Changes to an antibody Fv against a nuclear transport factor 2 family protein

The target is a nuclear transport factor 2 family protein from Bradyrhizobium tropiciagri, and the sequence used may be one domain of it: MSAEHSSEGAELAIRALRMRSNAAIASREVGPIVAILSADVKIVASNGSVIDGAEAMARAVQQSFADPDFVKYHREPVTVDVGGSTAAETGIWEGRWRRKVIRGSYMARWHYSTSWNITAELYVPLDWGDE
The starting binder is an antibody Fv, with H: marking its heavy chain, L: its light chain, and residues numbered sequentially along each chain: VH: EVQLVESGGGLVQPGGSLRLSCAASGLTIRLSDMSWVRQAPGKGLEWVSVFLRFGDTNNADSVKGRFTISRDNSKNTLYLQMNSLRAEDTAVYYCARIDNQSEKSVWGQGTTVTVSS VL: DIQMTQSPSSLSASVGDRVTITCRASQSIGKYLNWYQQKPGKAPKLLIYAADKLKSGVPSRFSGSGSGTDFTLTISSLQPEDFAIYYCQERDYELESITFGPGTKVDIK

Folding the sequences together gives this model.
Amino acid sequence: MSAEHSSEGAELAIRALRMRSNAAIASREVGPIVAILSADVKIVASNGSVIDGAEAMARAVQQSFADPDFVKYHREPVTVDVGGSTAAETGIWEGRWRRKVIRGSYMARWHYSTSWNITAELYVPLDWGDE
Amino acid sequence: EVQLVESGGGLVQPGGSLRLSCAASGLTIRLSDMSWVRQAPGKGLEWVSVFLRFGDTNNADSVKGRFTISRDNSKNTLYLQMNSLRAEDTAVYYCARIDNQSEKSVWGQGTTVTVSS
Amino acid sequence: DIQMTQSPSSLSASVGDRVTITCRASQSIGKYLNWYQQKPGKAPKLLIYAADKLKSGVPSRFSGSGSGTDFTLTISSLQPEDFAIYYCQERDYELESITFGPGTKVDIK
């Protein structure tokens, strides 16, 4: 039984891909970030704007890398629910710049064909209360 | 109400070890960057170490290799393991969440560490 | 590595006086500066964040100003309970470090 075909194996694979994407952002590597996106991915960014397609996401990431104050984005999965060839990821995220941090929650839709790819994401900025 | 309560301070000989704890209530440690800050008698505030929300850490140069910050999310508790203690480590040690973008910075009451033979 | 200085190192003033304390960073930190008050035997207490924003519950006689490298804390009419040491503080997310100024001691005559 292949690890990619069990729910537990699929969850581990998705978490690993997310962690590789986080590492690619930290090392300023656009390729691995885009490689896990479907070509027609839809991403609602934290400011509410829509990034339509993997090429648009590549440009948005390159703009962030060109900002001398940009430090990194990090997405931390909390749940990964797998149902056949579709998965739902929920988690918390942050973007760090030299002097400020923004934070929130996100959702991602994954689909498996020959590999797991992100087909949609929603980033919601949140200012968590202490309780 | 947000509270940070430090414990584990005491008198220790040079070369000894102590582990400080910081129990948080009203604040979820796993969602925060958490720091240790110390203050030697009659001196100013000195940042010691930070545990970032997603697990990275950094130590001040003065304690690198001797102090280790850690976090237990299930106990909502931050720790500082202090090894190879020196007289200059004598201080009140504060646990803090430090945020320059909002009013949500918060400090504990401190715990006193005295390194003396 | 960011260096922070404060001026003056100490001062004495009368109740009702206007008191001004300055803080200088060795490089621009934008507006992301905190001011703290610390009384003997107590933890630091946040007064001002983001250079000029007053923490809820802090008296309005406290105000902050500045950006870049030069910052000022002002107490418009000094009160007896304002006897304390005042610290400025920056945070650098690139270096993942935090630096405090050396402090300014305010004594009341």
All structures and binding effects described here are computed predictions, not measurements.

What happens if H:Gln101, in CDR-H3, becomes valine? In the starting design, the first incumbent, its side chain lies against the target's Lys100 and hydrogen-bonds to the backbone of the target's Val101. With H:Q101V, predicted affinity falls, and the incumbent stays. Valine makes only light contact with the target's Arg99, Lys100 and Val101. The likely reason is that its side chain cannot hydrogen-bond.

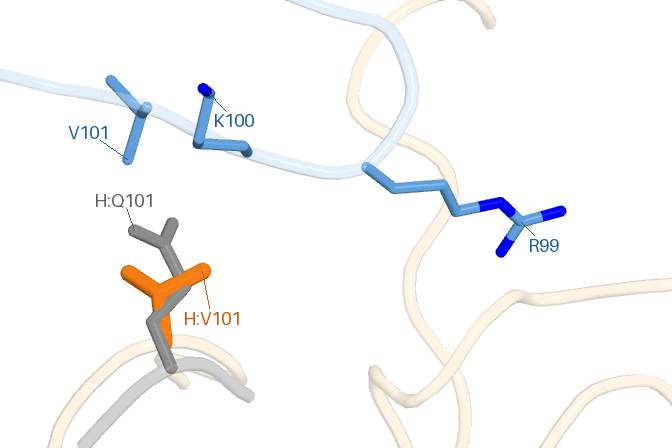
H:Q101V beside the target's Arg99, Lys100 and Val101, with the old side chain in gray, the new one in orange and the target in blue. These views use one predicted model apiece and draw its polar contacts as dashes; only those that persist from model to model count as bonds in the text.

Now take two neighbors in CDR-L3. L:Arg91 sits near the like-charged Arg96 of the target, while its backbone hydrogen-bonds to the target's Arg99. L:Asp92 forms salt bridges with the target's Arg98 and Arg99. What does L:R91W/D92S do? The modelled interface deteriorates badly, so the incumbent is kept. Trp91 retains the backbone bond, but Ser92 manages only a hydrogen bond to Arg99. Losing a negative charge beside two arginines probably hurts, though the pair cannot be separated.

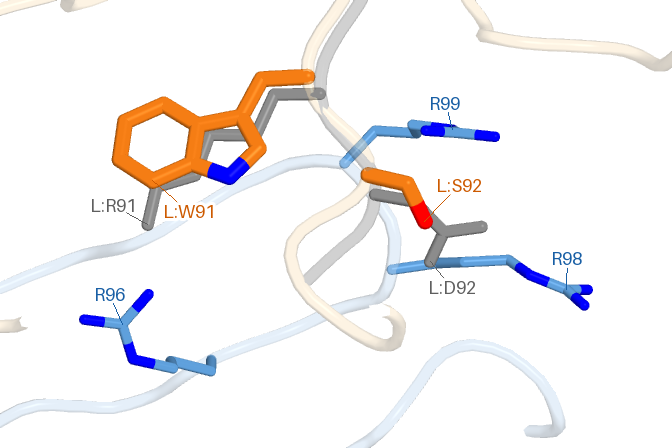
L:R91W/D92S beside the target's Arg96, Arg98 and Arg99.

Can CDR-H1 take two conservative mutations, H:L27F/D33E? H:Leu27 only grazes the target's Asp130. H:Asp33 bridges the target's Arg96 and Arg103, with the like-charged Glu94 close by. Predicted affinity is essentially unchanged, and the incumbent remains. Phe27 now rests against Asp130, and Glu33 keeps both salt bridges and the same awkward neighbor. Preserved charge at position 33 plausibly explains the small effect.

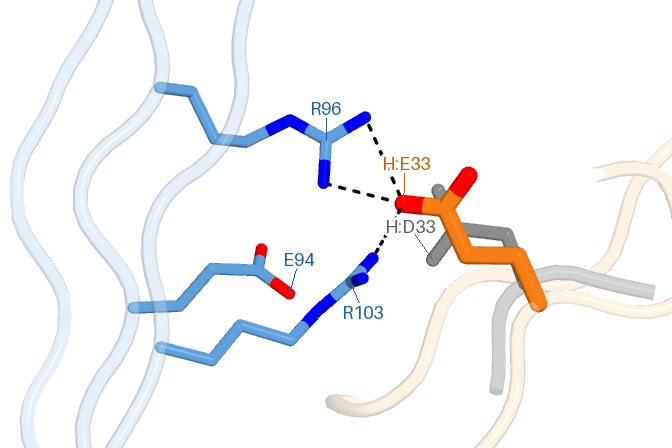
H:D33E beside the target's Glu94, Arg96 and Arg103.

Suppose both mutations put isoleucine in place: H:L52I/L:D92I. H:Leu52, in CDR-H2, packs against the target's Arg96; L:Asp92 has its salt bridges to Arg98 and Arg99. How does the design fare? Predicted affinity falls steeply, and the incumbent stands. Ile52 still packs against Arg96, and Ile92 still covers both arginines, but without any salt bridge. The missing charge is a likely contributor, although this design does not isolate it.

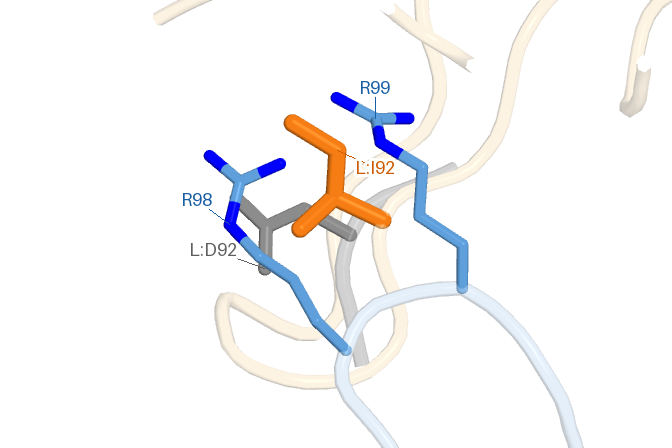
L:D92I beside the target's Arg98 and Arg99.

Does the salt bridge between H:Arg97, in CDR-H3, and the target's Asp130 matter? H:R97P puts the question directly. The modelled interface deteriorates, leaving the incumbent in place. Pro97 has no steady contact with the target, and H:Lys104 also loses its salt bridge with the target's Asp127. Proline carries no charge to pair with Asp130, which probably accounts for part of the fall.

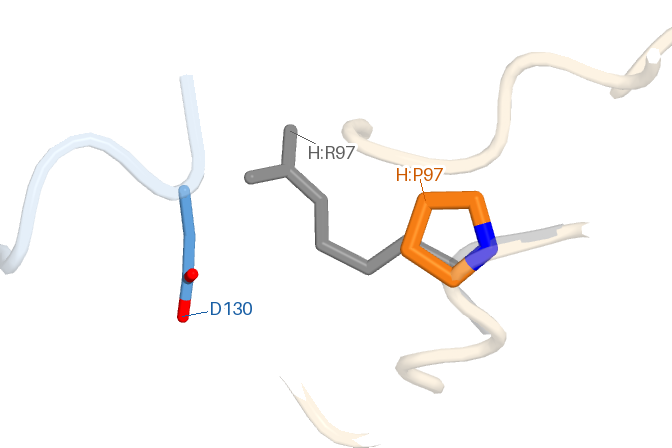
H:R97P beside the target's Asp130.

What of H:Lys104 itself, mutated together with L:Gln27 in CDR-L1? The lysine bridges the target's Asp127 and hydrogen-bonds to the backbone of Trp128; the glutamine hydrogen-bonds to the target's Arg98. For H:K104M/L:Q27W, the predicted loss of affinity is large, and the incumbent is retained. Met104 finds no steady partner, while Trp27 only skims Arg98 and Arg99. H:Gln101 also loses its contacts with Lys100 and Val101. Uncharged methionine cannot replace the bridge to Asp127, but the two mutations share the result.

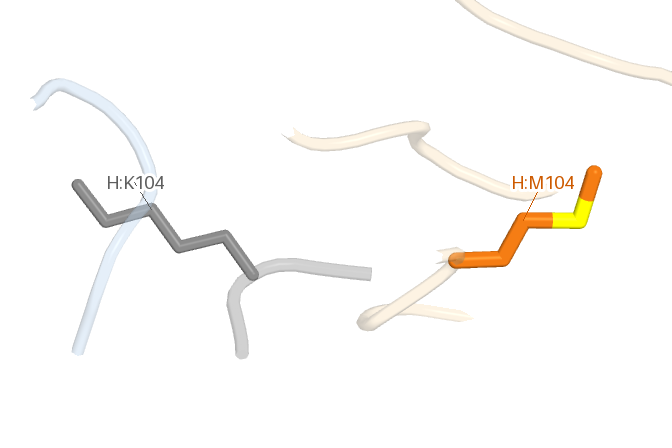
H:K104M, with the old binder laid onto the new pose and no target residue near enough to be drawn.

Consider L:Q27D/R91M. L:Gln27 hydrogen-bonds to the target's Arg98, and L:Arg91 has its like-charged neighbor, Arg96, as well as its backbone bond to Arg99. Which way does this go? Predicted affinity rises, and this design becomes the incumbent. Asp27 forms a salt bridge with Arg98; Met91 keeps the backbone bond. Elsewhere, H:Asp56 gains a bridge to Arg96, while H:Asp33 loses its own to Arg96 and H:Arg53 loses one to Glu94. Both mutations make the binder less positive near target arginines, a plausible shared reason.

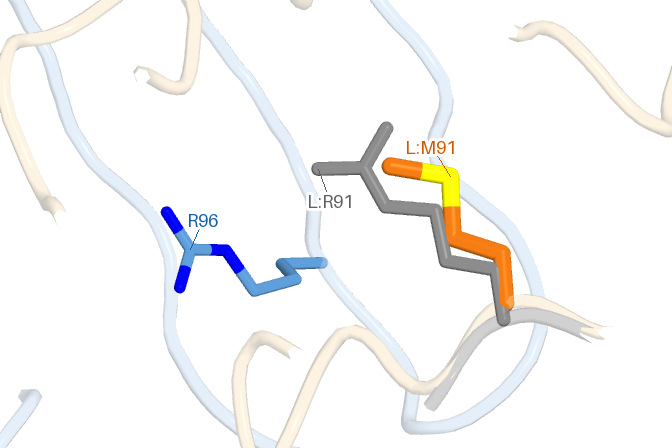
L:R91M beside the target's Arg96.

In this new incumbent, H:Leu52 makes only light contact with the target's Arg96. Is it therefore free to become asparagine? With H:L52N, the modelled interface deteriorates severely, and the mutation is not carried forward. Yet Asn52 touches Arg96 just as lightly, and H:Gln101 even gains packing against Val101. The listed contacts do not explain the size of this drop.

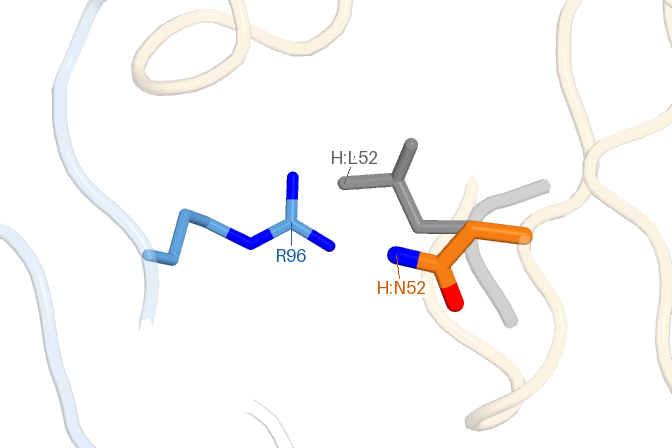
H:L52N beside the target's Arg96.

How much does a large side chain at the tip of CDR-H2 contribute? H:Phe54 lies against the target's His74, Glu76, Ile92, Trp93 and Glu94, and H:F54A removes most of it. Predicted affinity falls, so the incumbent holds. Ala54 reaches only Glu94 and Arg96, and those lightly. Alanine is probably too small to fill the space.

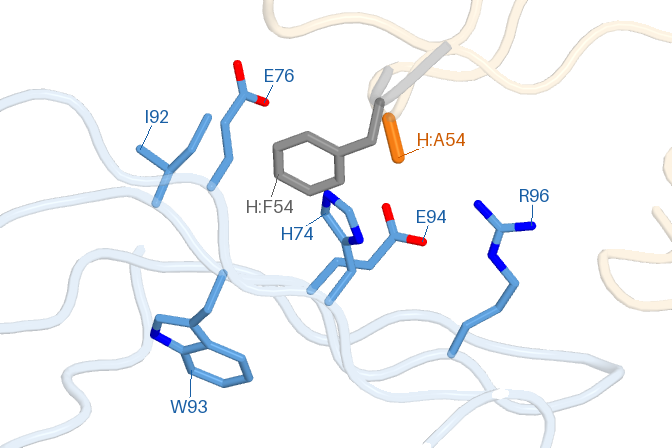
H:F54A beside the target's His74, Glu76, Ile92, Trp93, Glu94 and Arg96.

Next door, H:Arg53 packs against the target's Arg103 and Trp128, although Arg103 carries the same charge. Is a leucine any different? H:R53L improves the modelled interface and becomes the incumbent. Leu53 packs against the same two residues, and H:Arg30 gains a salt bridge with the target's Glu76. The likely benefit is packing without the like-charge clash.

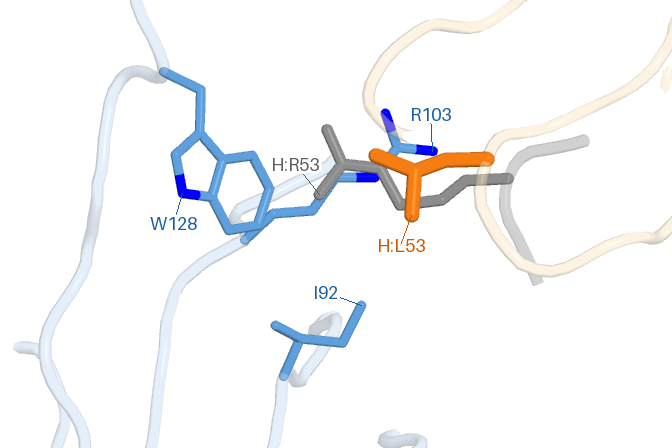
H:R53L beside the target's Ile92, Arg103 and Trp128.

Turn back to CDR-L3 and L:Y93F/E94Y. L:Tyr93 packs along the target's Arg96, Arg98, Arg99, Lys100 and Val101, with backbone hydrogen bonds to Arg96 and Arg98. L:Glu94 packs against Val71 and Arg98 and bridges the latter. Does losing a hydroxyl and a charge show? Predicted affinity barely moves, and the incumbent stays. Phe93 keeps every listed contact; Tyr94 keeps its packing but not the salt bridge. Retained packing may compensate for the lost charge.

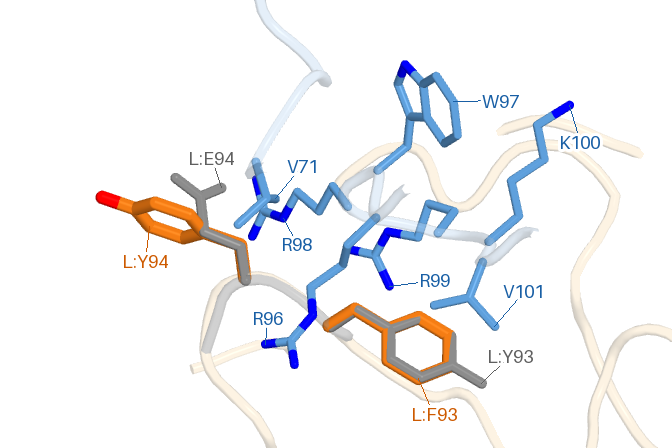
L:Y93F/E94Y beside the target's Val71, Arg96, Trp97, Arg98, Arg99, Lys100 and Val101.

If alanine is small at H:54, what about leucine? H:Phe54 still has its five target neighbors, His74, Glu76, Ile92, Trp93 and Glu94. With H:F54L, the modelled interface is about as good as before, and the incumbent is kept. Leu54 packs against His74, Ile92 and Glu94, while H:Arg30 loses its bridge to Glu76. Leucine's greater bulk than alanine's probably preserves enough contact.

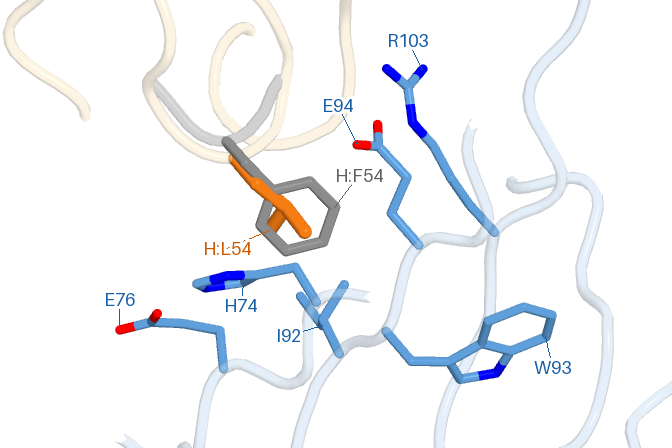
H:F54L beside the target's His74, Glu76, Ile92, Trp93, Glu94 and Arg103.

L:Met91 holds the target's Arg99 through its backbone alone. Should its side chain matter, then? L:M91W tests a large aromatic there, and predicted affinity falls sharply; the incumbent remains. Trp91 keeps the backbone bond, but bridges from H:Arg30 to Glu76 and from H:Asp56 to Arg96 disappear, as does L:Ile2's packing on Arg99. H:Asp33 regains a bridge to Arg96. Tryptophan's bulk may disturb the surrounding arrangement.

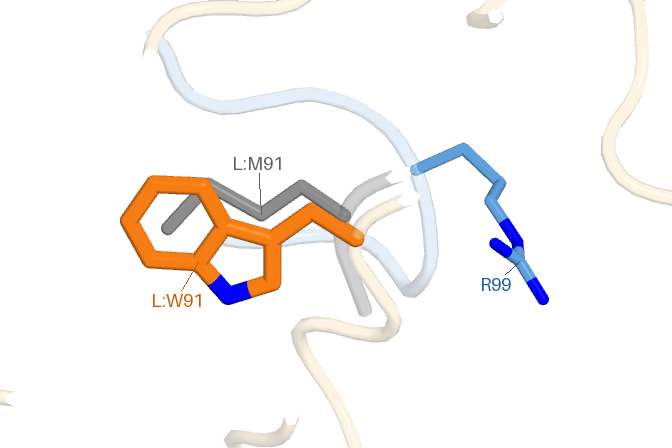
L:M91W beside the target's Arg99.

What follows from H:F54Y/L:D92I? H:Phe54 has its packing against the target's strands, and L:Asp92 its bridges to Arg98 and Arg99. The modelled interface deteriorates greatly, and the incumbent is unchanged. Tyr54 packs against Lys72, His74, Glu94 and Arg96; Ile92 packs against Arg99 alone. The bridges from H:Arg30 to Glu76 and H:Asp56 to Arg96 also go. Loss of the charge at L:92 is again a likely factor, but tyrosine's share is unknown.

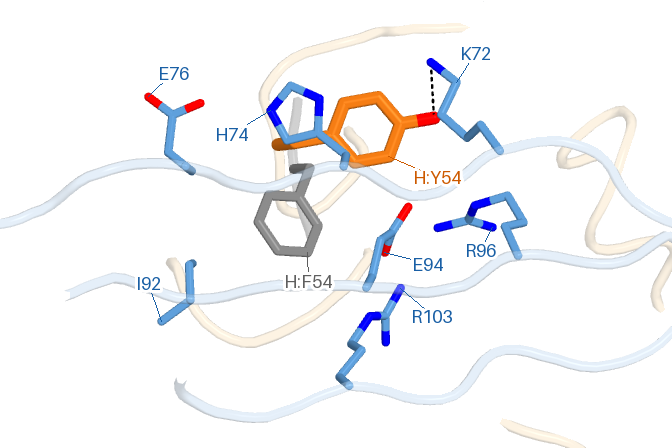
H:F54Y beside the target's Lys72, His74, Glu76, Ile92, Glu94, Arg96 and Arg103.

The best design overall is therefore the one carrying L:Q27D/R91M and H:R53L, with a predicted affinity far above that of the starting design: VH: EVQLVESGGGLVQPGGSLRLSCAASGLTIRLSDMSWVRQAPGKGLEWVSVFLLFGDTNNADSVKGRFTISRDNSKNTLYLQMNSLRAEDTAVYYCARIDNQSEKSVWGQGTTVTVSS VL: DIQMTQSPSSLSASVGDRVTITCRASDSIGKYLNWYQQKPGKAPKLLIYAADKLKSGVPSRFSGSGSGTDFTLTISSLQPEDFAIYYCQEMDYELESITFGPGTKVDIK

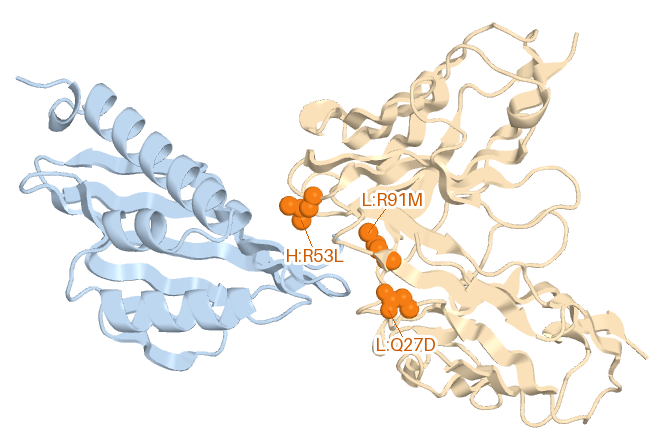
The whole final complex, with the target in pale blue, the binder in pale orange and the side chains changed from the start as orange spheres.

What does this target want from a binder? The predictions favor negative charge facing its arginines. L:Asp92 looks most important, since all three designs lacking it fall far, though always with a second mutation. L:Asp27 accompanies a gain, and at H:33 either acid appears to serve. Positive charge suits the acidic patch: H:Arg97 faces Asp130, and H:Lys104 faces Asp127, the latter tested only in a pair. H:Gln101 favors a side chain that can hydrogen-bond. H:54 needs bulk, with phenylalanine or leucine preferred to alanine, while H:53 favors leucine over arginine. Keep leucine at H:52, even though its contacts do not show why. At L:93, an aromatic is enough. The predictions advise against tryptophan at L:91, proline at H:97, and positive charge crowding the target's arginines.